The target is an OsmC-like protein from Actinomycetota, with the sequence: MYQVRARSIGGGRAEVAAGTETIAFDASWASEPSGLPGPAELLASAFAACLLKNLERSGQLLPFRYDHAEVDVAARRQDAPPKFVEITWELRLVTDEPQHRVELLDRNLRQFGTVYNTLSAACTIEGRILTTPTSATS

The starting design is an 89-residue minibinder, with the sequence: GLVEEAFNLAKELKDPKKVAIALKAAREASPAIQDLFDGIYIQVENGATAESAEKYAENTAKVHELSEEEYEKKLEELKEIIEKALEAQ

A model of the two together, with the target as the first chain:
Amino acid sequence: MYQVRARSIGGGRAEVAAGTETIAFDASWASEPSGLPGPAELLASAFAACLLKNLERSGQLLPFRYDHAEVDVAARRQDAPPKFVEITWELRLVTDEPQHRVELLDRNLRQFGTVYNTLSAACTIEGRILTTPTSATS
Amino acid sequence: GLVEEAFNLAKELKDPKKVAIALKAAREASPAIQDLFDGIYIQVENGATAESAEKYAENTAKVHELSEEEYEKKLEELKEIIEKALEAQ
Repeated sequence: MYQVRARSIGGGRAEVAAGTETIAFDASWASEPSGLPGPAELLASAFAACLLKNLERSGQLLPFRYDHAEVDVAARRQDAPPKFVEITWELRLVTDEPQHRVELLDRNLRQFGTVYNTLSAACTIEGRILTTPTSATS
Repeated sequence: GLVEEAFNLAKELKDPKKVAIALKAAREASPAIQDLFDGIYIQVENGATAESAEKYAENTAKVHELSEEEYEKKLEELKEIIEKALEAQ
């Protein structure tokens, strides 16, 4: 079982204890941005974490070698009823793995993942992997 | 079908030494067989079904642009690789 504890700390700000860390977030309903992540960014962050953890796991299991990974995640909501309807992701890898191995990884990332599978039941998920050779980053 | 047979054979590879033998042989055979083995075996490791493994294998066949005849031949070769690994001592 996974558990967190969140509390308001004043000024529309809140924090959540998760694992050994504390994450500050925006719990306000203000018209101006607070600079802190809100629920949407926390959701997108959970999805990004899911992809990176599954990438690490696939790196060990396939195997799949990579020197660096970055992921961008965007979540789109609708107003009525308020819910997320689309998540898009772009995973950028520094790797010398050939394209057919990248295709295998892509399929693995889409199939396995608790957060990925949970959110795919509620919204459309679209994404892609882009690669750069290790020689291009030195 | 052939994927289900390969999936069930791969489930029997429980010994890490036999897995390593099958993995090496698949990689030496061809890029398509490498992907077929890795794709099927990761299904086994995740406790997935033979049906799920078949969808994975079909995607691999599309990626490698295999004809139906080539796909079946590759799957038969993969089965032989796994069978030989299971017989290793």

All structures and changes in binding described here are computational predictions, not laboratory measurements.

The first mutant carries L to R at position 23, in helix 2 of the binder, where the leucine makes no consistent contact with the target. Predicted affinity increases greatly, and this mutant becomes the reference, the design on which further substitutions are made and against which they are compared. The arginine hydrogen bonds to the backbone of target L61 and rests against P63. A long side chain ending in a hydrogen bond donor can probably reach a backbone carbonyl that leucine has no means of engaging.

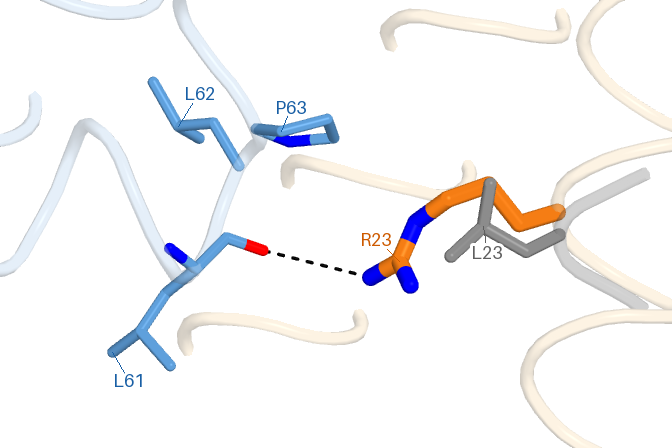
L to R at position 23 beside target L61, L62 and P63, with the old side chain in gray, the new one in orange and the target's residues in blue. Dashes in these pictures mark polar contacts in a single prediction; a bond that most other predictions lack is treated as absent in the text.

With R23 in place, the next substitution is N to E at position 59 in helix 4, where the asparagine lies against target R107. Computed binding goes up, and E59 joins the reference. The glutamate lies against the same arginine, and the backbone of binder Y56 gains a hydrogen bond to it. E59 forms no salt bridge in the model, however, and its own contacts do not explain the gain.

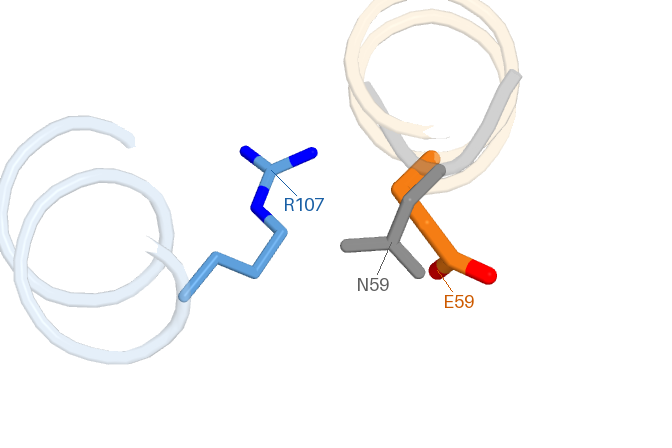
N to E at position 59, with target R107.

In helix 3, I to A at position 42 shortens a side chain that touches target L61 and L62. Predicted affinity is essentially unchanged, and the reference keeps its isoleucine. Alanine still touches L61 but loses L62, while binder E45 comes against L61 and binder R23 adds a hydrogen bond to the backbone of L62. These neighbors may make up for the lost hydrophobic surface.

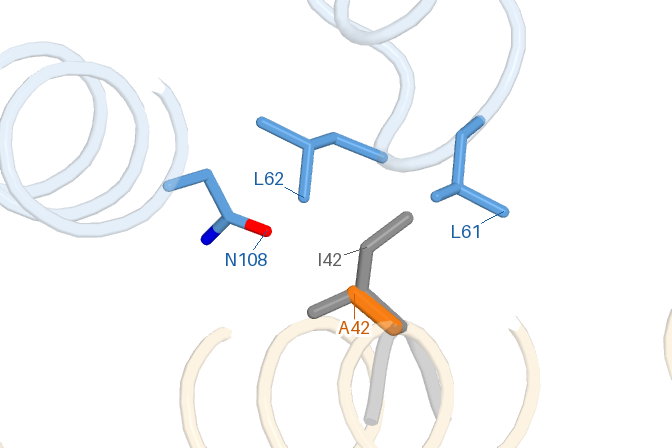
I to A at position 42, with target L61, L62 and N108.

The adjacent glutamine hydrogen bonds to target Q111 and lies against F112. Its substitution, Q to Y at position 43, is strongly disfavored by the calculation and is not kept. Tyrosine touches both target residues but does not make the hydrogen bond. Binder I42 gains contact with target N108, but binder S52 loses its hydrogen bond to Q111, and binder Y56 loses those from its backbone to R107 and to the backbone of N108. The bulky ring seems to unsettle a polar network shared by helices 3 and 4.

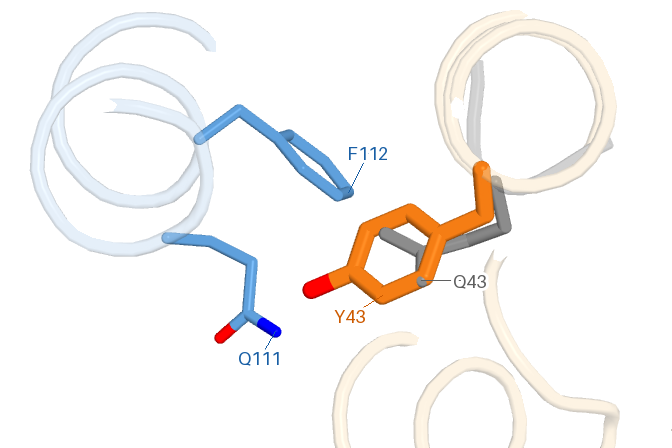
Q to Y at position 43, with target Q111 and F112.

E to K at position 59 reverses the charge of a binder residue resting on target R107. Computed binding stays about level, and E59 is retained. Lysine rests on R107 much as glutamate does. Since opposite charges fare alike, attraction to the arginine is unlikely to account for the advantage of glutamate over asparagine.

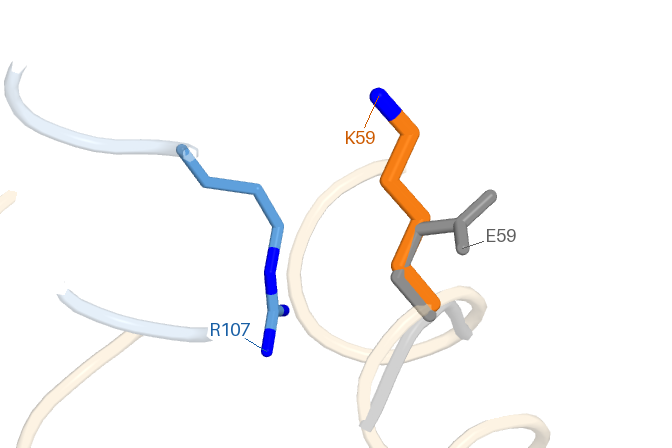
E to K at position 59, with target R107.

The next mutant, R to L at position 23, restores the starting residue in place of the arginine that bonds to the backbone of target L61 and touches P63. Predicted affinity decreases sharply, so R23 stays. Leucine only grazes target L62 and P63, and the hydrogen bond from the backbone of binder Y56 to target R107 also disappears. This mirrors the first mutant and supports the inference that a polar link to the target backbone anchors helix 2.

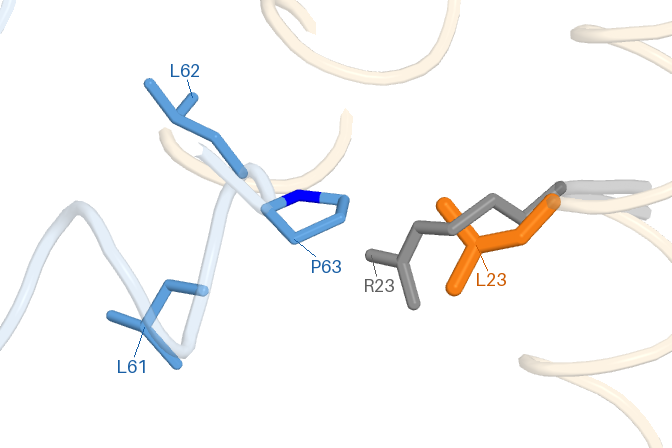
R to L at position 23, with target L61, L62 and P63.

In helix 3, D to A at position 35 replaces an aspartate that forms a salt bridge with target R101 and both touches and hydrogen bonds to H100. The substitution is expected to hurt severely and is set aside. The calculation no longer places the binder reliably, so no new contacts can be assigned. A methyl group offers neither charge nor a hydrogen bond acceptor, which suggests that the carboxylate helps fix the binder's position.

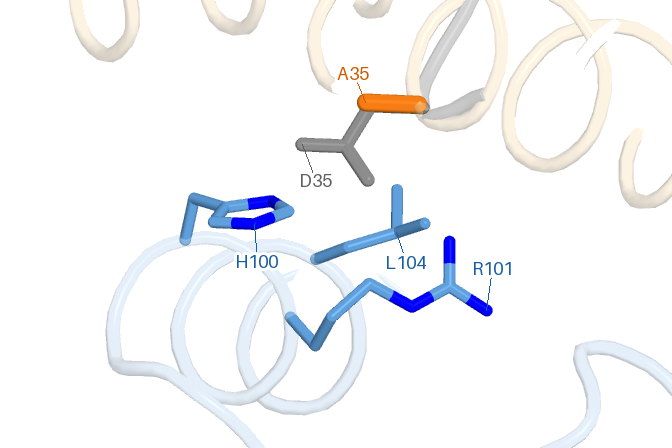
D to A at position 35, with the mutant laid onto the reference pose beside target H100, R101 and L104.

V to H at position 63, in helix 4, alters a residue that sits against target H100 and E103. Computed binding goes down, and the valine is kept. Histidine touches the same residues, so the contacts give no clear cause. Its larger, more polar ring may simply fit this surface less well.

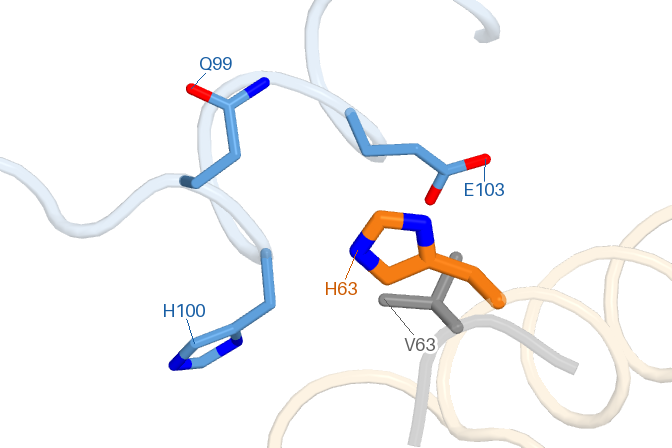
V to H at position 63, with target Q99, H100 and E103.

Binder D38, a helical turn from D35, touches target L62 and forms its own salt bridge with R101. With D to N at position 38, predicted affinity decreases steeply, and the reference is unchanged. No dependable arrangement of the complex emerges for this mutant. Asparagine keeps nearly the shape of aspartate but lacks its charge, so the negative charge facing R101 is probably what matters.

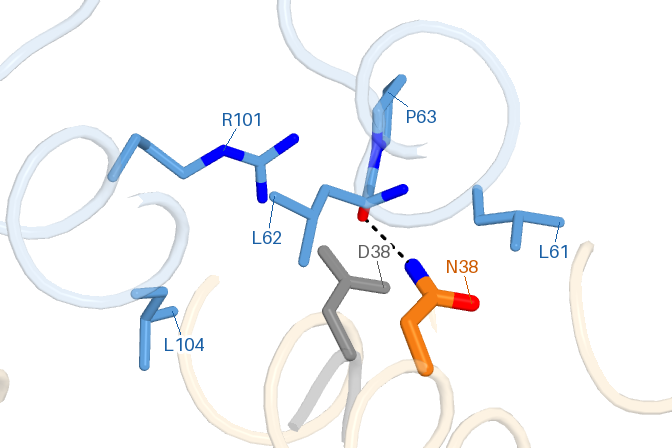
D to N at position 38, with target L61, L62, P63, R101 and L104.

I to V at position 42 removes one carbon from the side chain lying on target L61 and L62. The calculation is indifferent to the change, and I42 remains. Valine keeps the contact with L62 and gives up L61, the converse of alanine. Together these mutants suggest that partial coverage of the target's leucines is enough at this position.

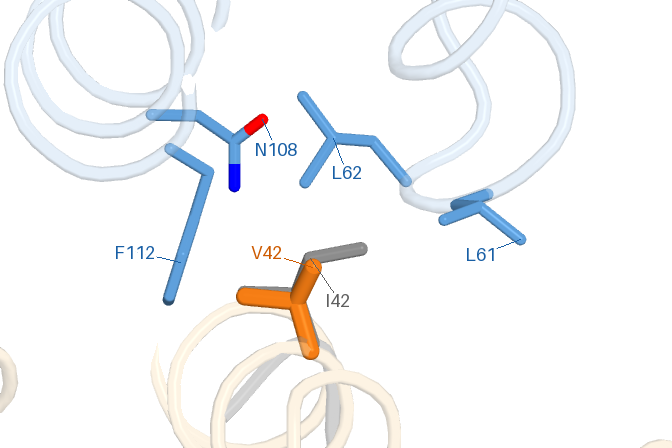
I to V at position 42, with target L61, L62, N108 and F112.

R to K at position 23 exchanges the arginine, with its hydrogen bond to the backbone of target L61 and its contact with P63, for another basic residue. Predicted affinity holds roughly steady, and the reference keeps arginine. Lysine hydrogen bonds to the backbone of both L61 and L62. Elsewhere, binder I42 gains contact with target N108, and the backbone of binder Y56 loses its bond to target R107. What lysine and arginine share, and leucine lacks, is a positively charged donor on a long chain, which appears to matter more than contact with P63.

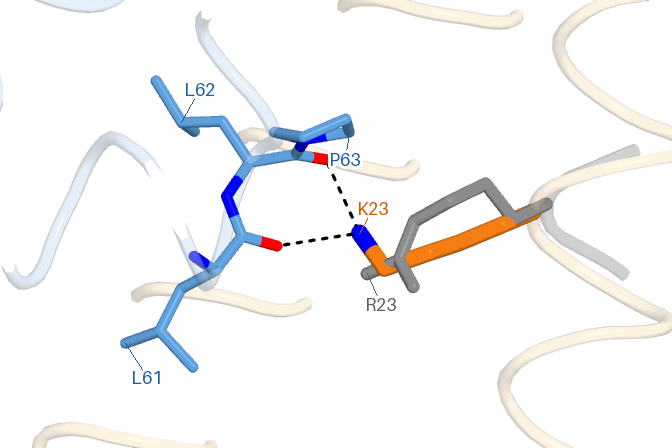
R to K at position 23, with target L61, L62 and P63.

V to L at position 63 lengthens the hydrophobic side chain that meets target H100 and E103. This mutant is disfavored by the calculation and is not carried forward. Leucine keeps both partners, again leaving the loss unexplained by contacts. Histidine and leucine differ in polarity but are both larger than valine, so size or the loss of beta branching is the more plausible common cause.

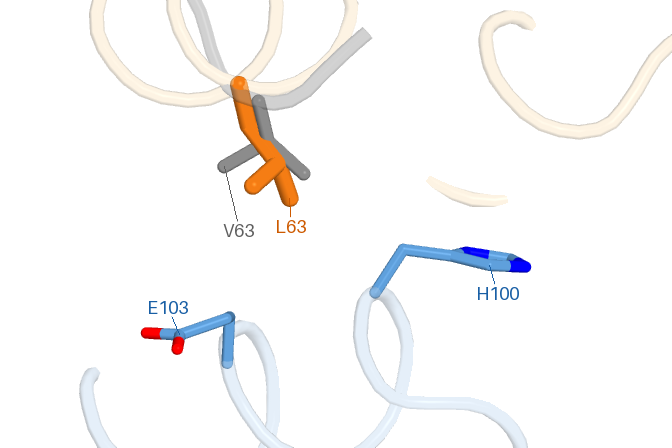
V to L at position 63, with target H100 and E103.

In D to V at position 35, a branched hydrophobic residue replaces the aspartate that engages target H100 and R101. Computed binding goes down by a wide margin, and D35 is retained. As with alanine, the placement of the binder becomes uncertain. Added nonpolar bulk apparently cannot stand in for the salt bridge and hydrogen bond.

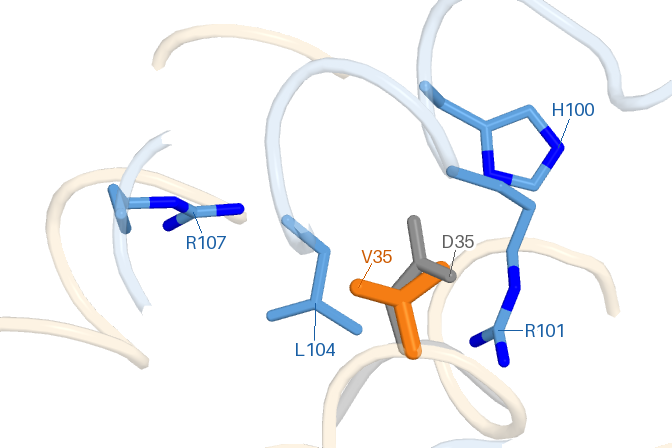
D to V at position 35, with the mutant superimposed on the reference pose beside target H100, R101, L104 and R107.

The next substitution is Y to E at position 56, in helix 4. The tyrosine lies across target L104, R107 and Q111, hydrogen bonds to the backbone of R107 and N108, and bonds to R107 through its own backbone. Predicted affinity increases, and the mutant becomes the reference, now carrying R23, E56 and E59. Glutamate trades the tyrosine's contacts for a salt bridge with R107, while binder I42 comes against target N108. Pairing the arginine's charge seems to be worth more here than the broader coverage of an aromatic ring.

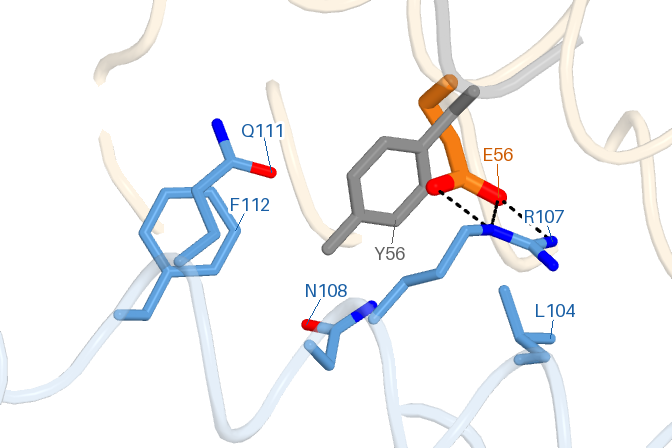
Y to E at position 56, with target L104, R107, N108, Q111 and F112.

In this reference, binder T60, a turn further along helix 4, hydrogen bonds to target R107. T to F at position 60 is expected to hurt greatly, and the threonine stays. Phenylalanine lies against target L104 and loses the bond to R107. Binder V63 also loses contact with target E103, although binder E45 gains one with target L61. The ring probably both deprives the arginine of a polar partner and shifts how helix 4 sits.

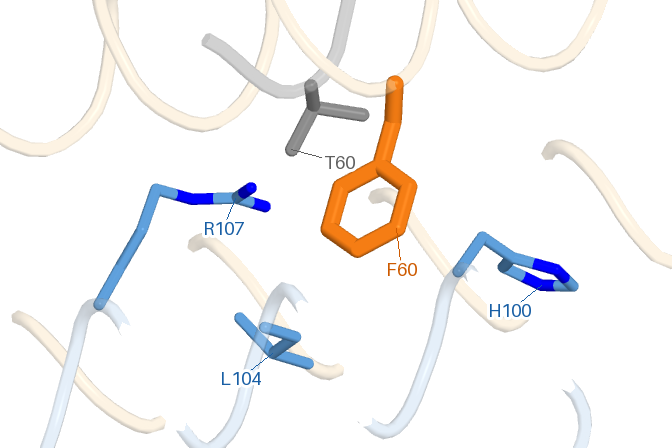
T to F at position 60, with target H100, L104 and R107.

E to D at position 59 shortens the acidic side chain lying against target R107. There is no appreciable change in computed binding, and E59 is kept. Aspartate maintains the same contact. With both lysine and aspartate matching glutamate, the position appears tolerant of length and of the sign of the charge, and why asparagine fares worse remains unclear.

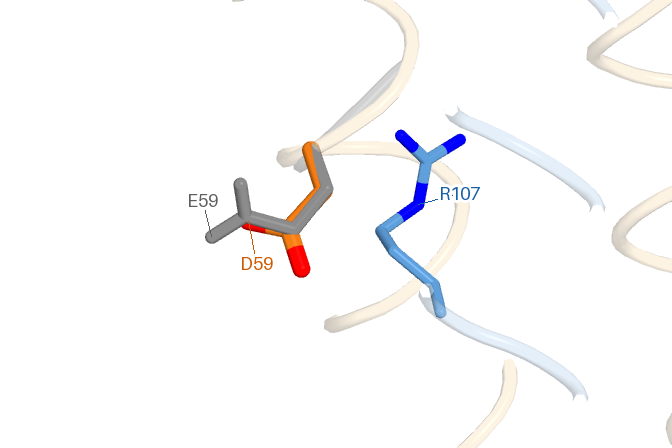
E to D at position 59, with target R107.

Q to I at position 43 puts an aliphatic residue in place of the glutamine that bonds to target Q111 and touches F112. Predicted affinity decreases, so the reference retains Q43. Isoleucine keeps the contact with F112, and binder I42 gains one with target S58, but the hydrogen bond to Q111 is gone. Tyrosine loses that bond too, making it the likely shared cause, and the wider disruption around the ring may explain why tyrosine costs more.

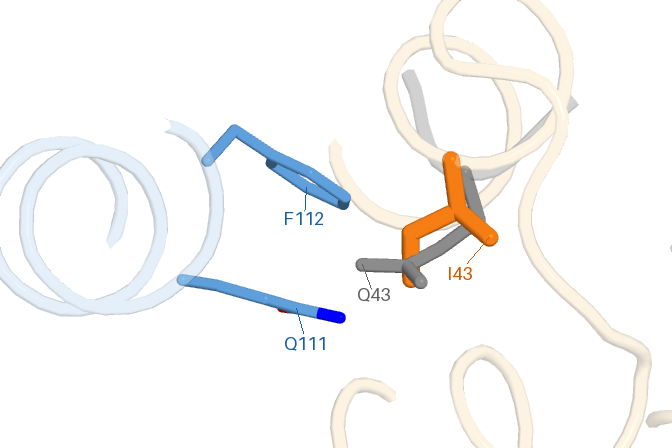
Q to I at position 43, with target Q111 and F112.

D to T at position 35 offers a hydroxyl in place of the carboxylate that hydrogen bonds to target H100 and pairs with R101. The calculation strongly disfavors it, and the aspartate stays. Threonine makes only glancing contact with target H100, R101 and L104, and binder Q34 no longer touches R101. A neutral polar residue thus joins alanine and valine in faring poorly, which points to a need for the carboxylate rather than polarity alone.

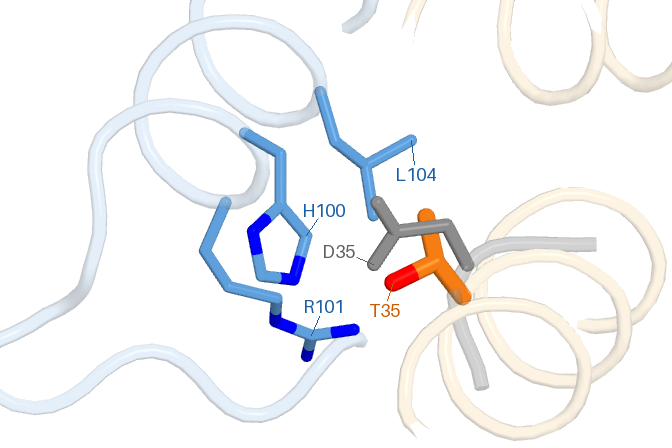
D to T at position 35, with target H100, R101 and L104.

The best design overall combines L to R at position 23, Y to E at position 56 and N to E at position 59. Its computed binding is far better than that of the starting design, and its interface is predicted with confidence.

Its sequence is: GLVEEAFNLAKELKDPKKVAIARKAAREASPAIQDLFDGIYIQVENGATAESAEKEAEETAKVHELSEEEYEKKLEELKEIIEKALEAQ

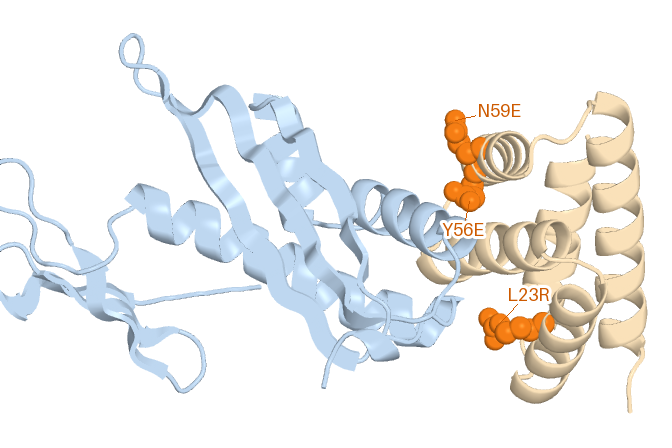
The whole final complex, with the target in pale blue, the binder in pale orange and the side chains that differ from the start as orange spheres.

Against this target, the predictions favor a binder that meets the arginines R101 and R107 with acidic side chains. Binder D35 and D38 pair with target R101, with D35 also bonding to H100, and every neutral replacement tried at either position causes a large predicted loss. Target R107 is best served by a glutamate at binder position 56, supported by the small hydrogen bonding threonine at 60. Position 23 calls for a long basic residue, arginine or lysine, that reaches the target backbone around L61. At position 43 the calculation prefers glutamine, which can bond to target Q111 while lying against F112, and at 63 it prefers a compact valine against target H100 and E103.

There is more freedom at binder position 42, where isoleucine, valine and alanine fare alike, and at 59, where glutamate, aspartate and lysine do. The predictions argue against neutralizing positions 35 or 38, enlarging position 63, and exchanging the hydrogen bonding side chains at 23, 43 or 60 for hydrophobic or aromatic ones. On this surface, well placed salt bridges and hydrogen bonds are expected to help more than added nonpolar bulk.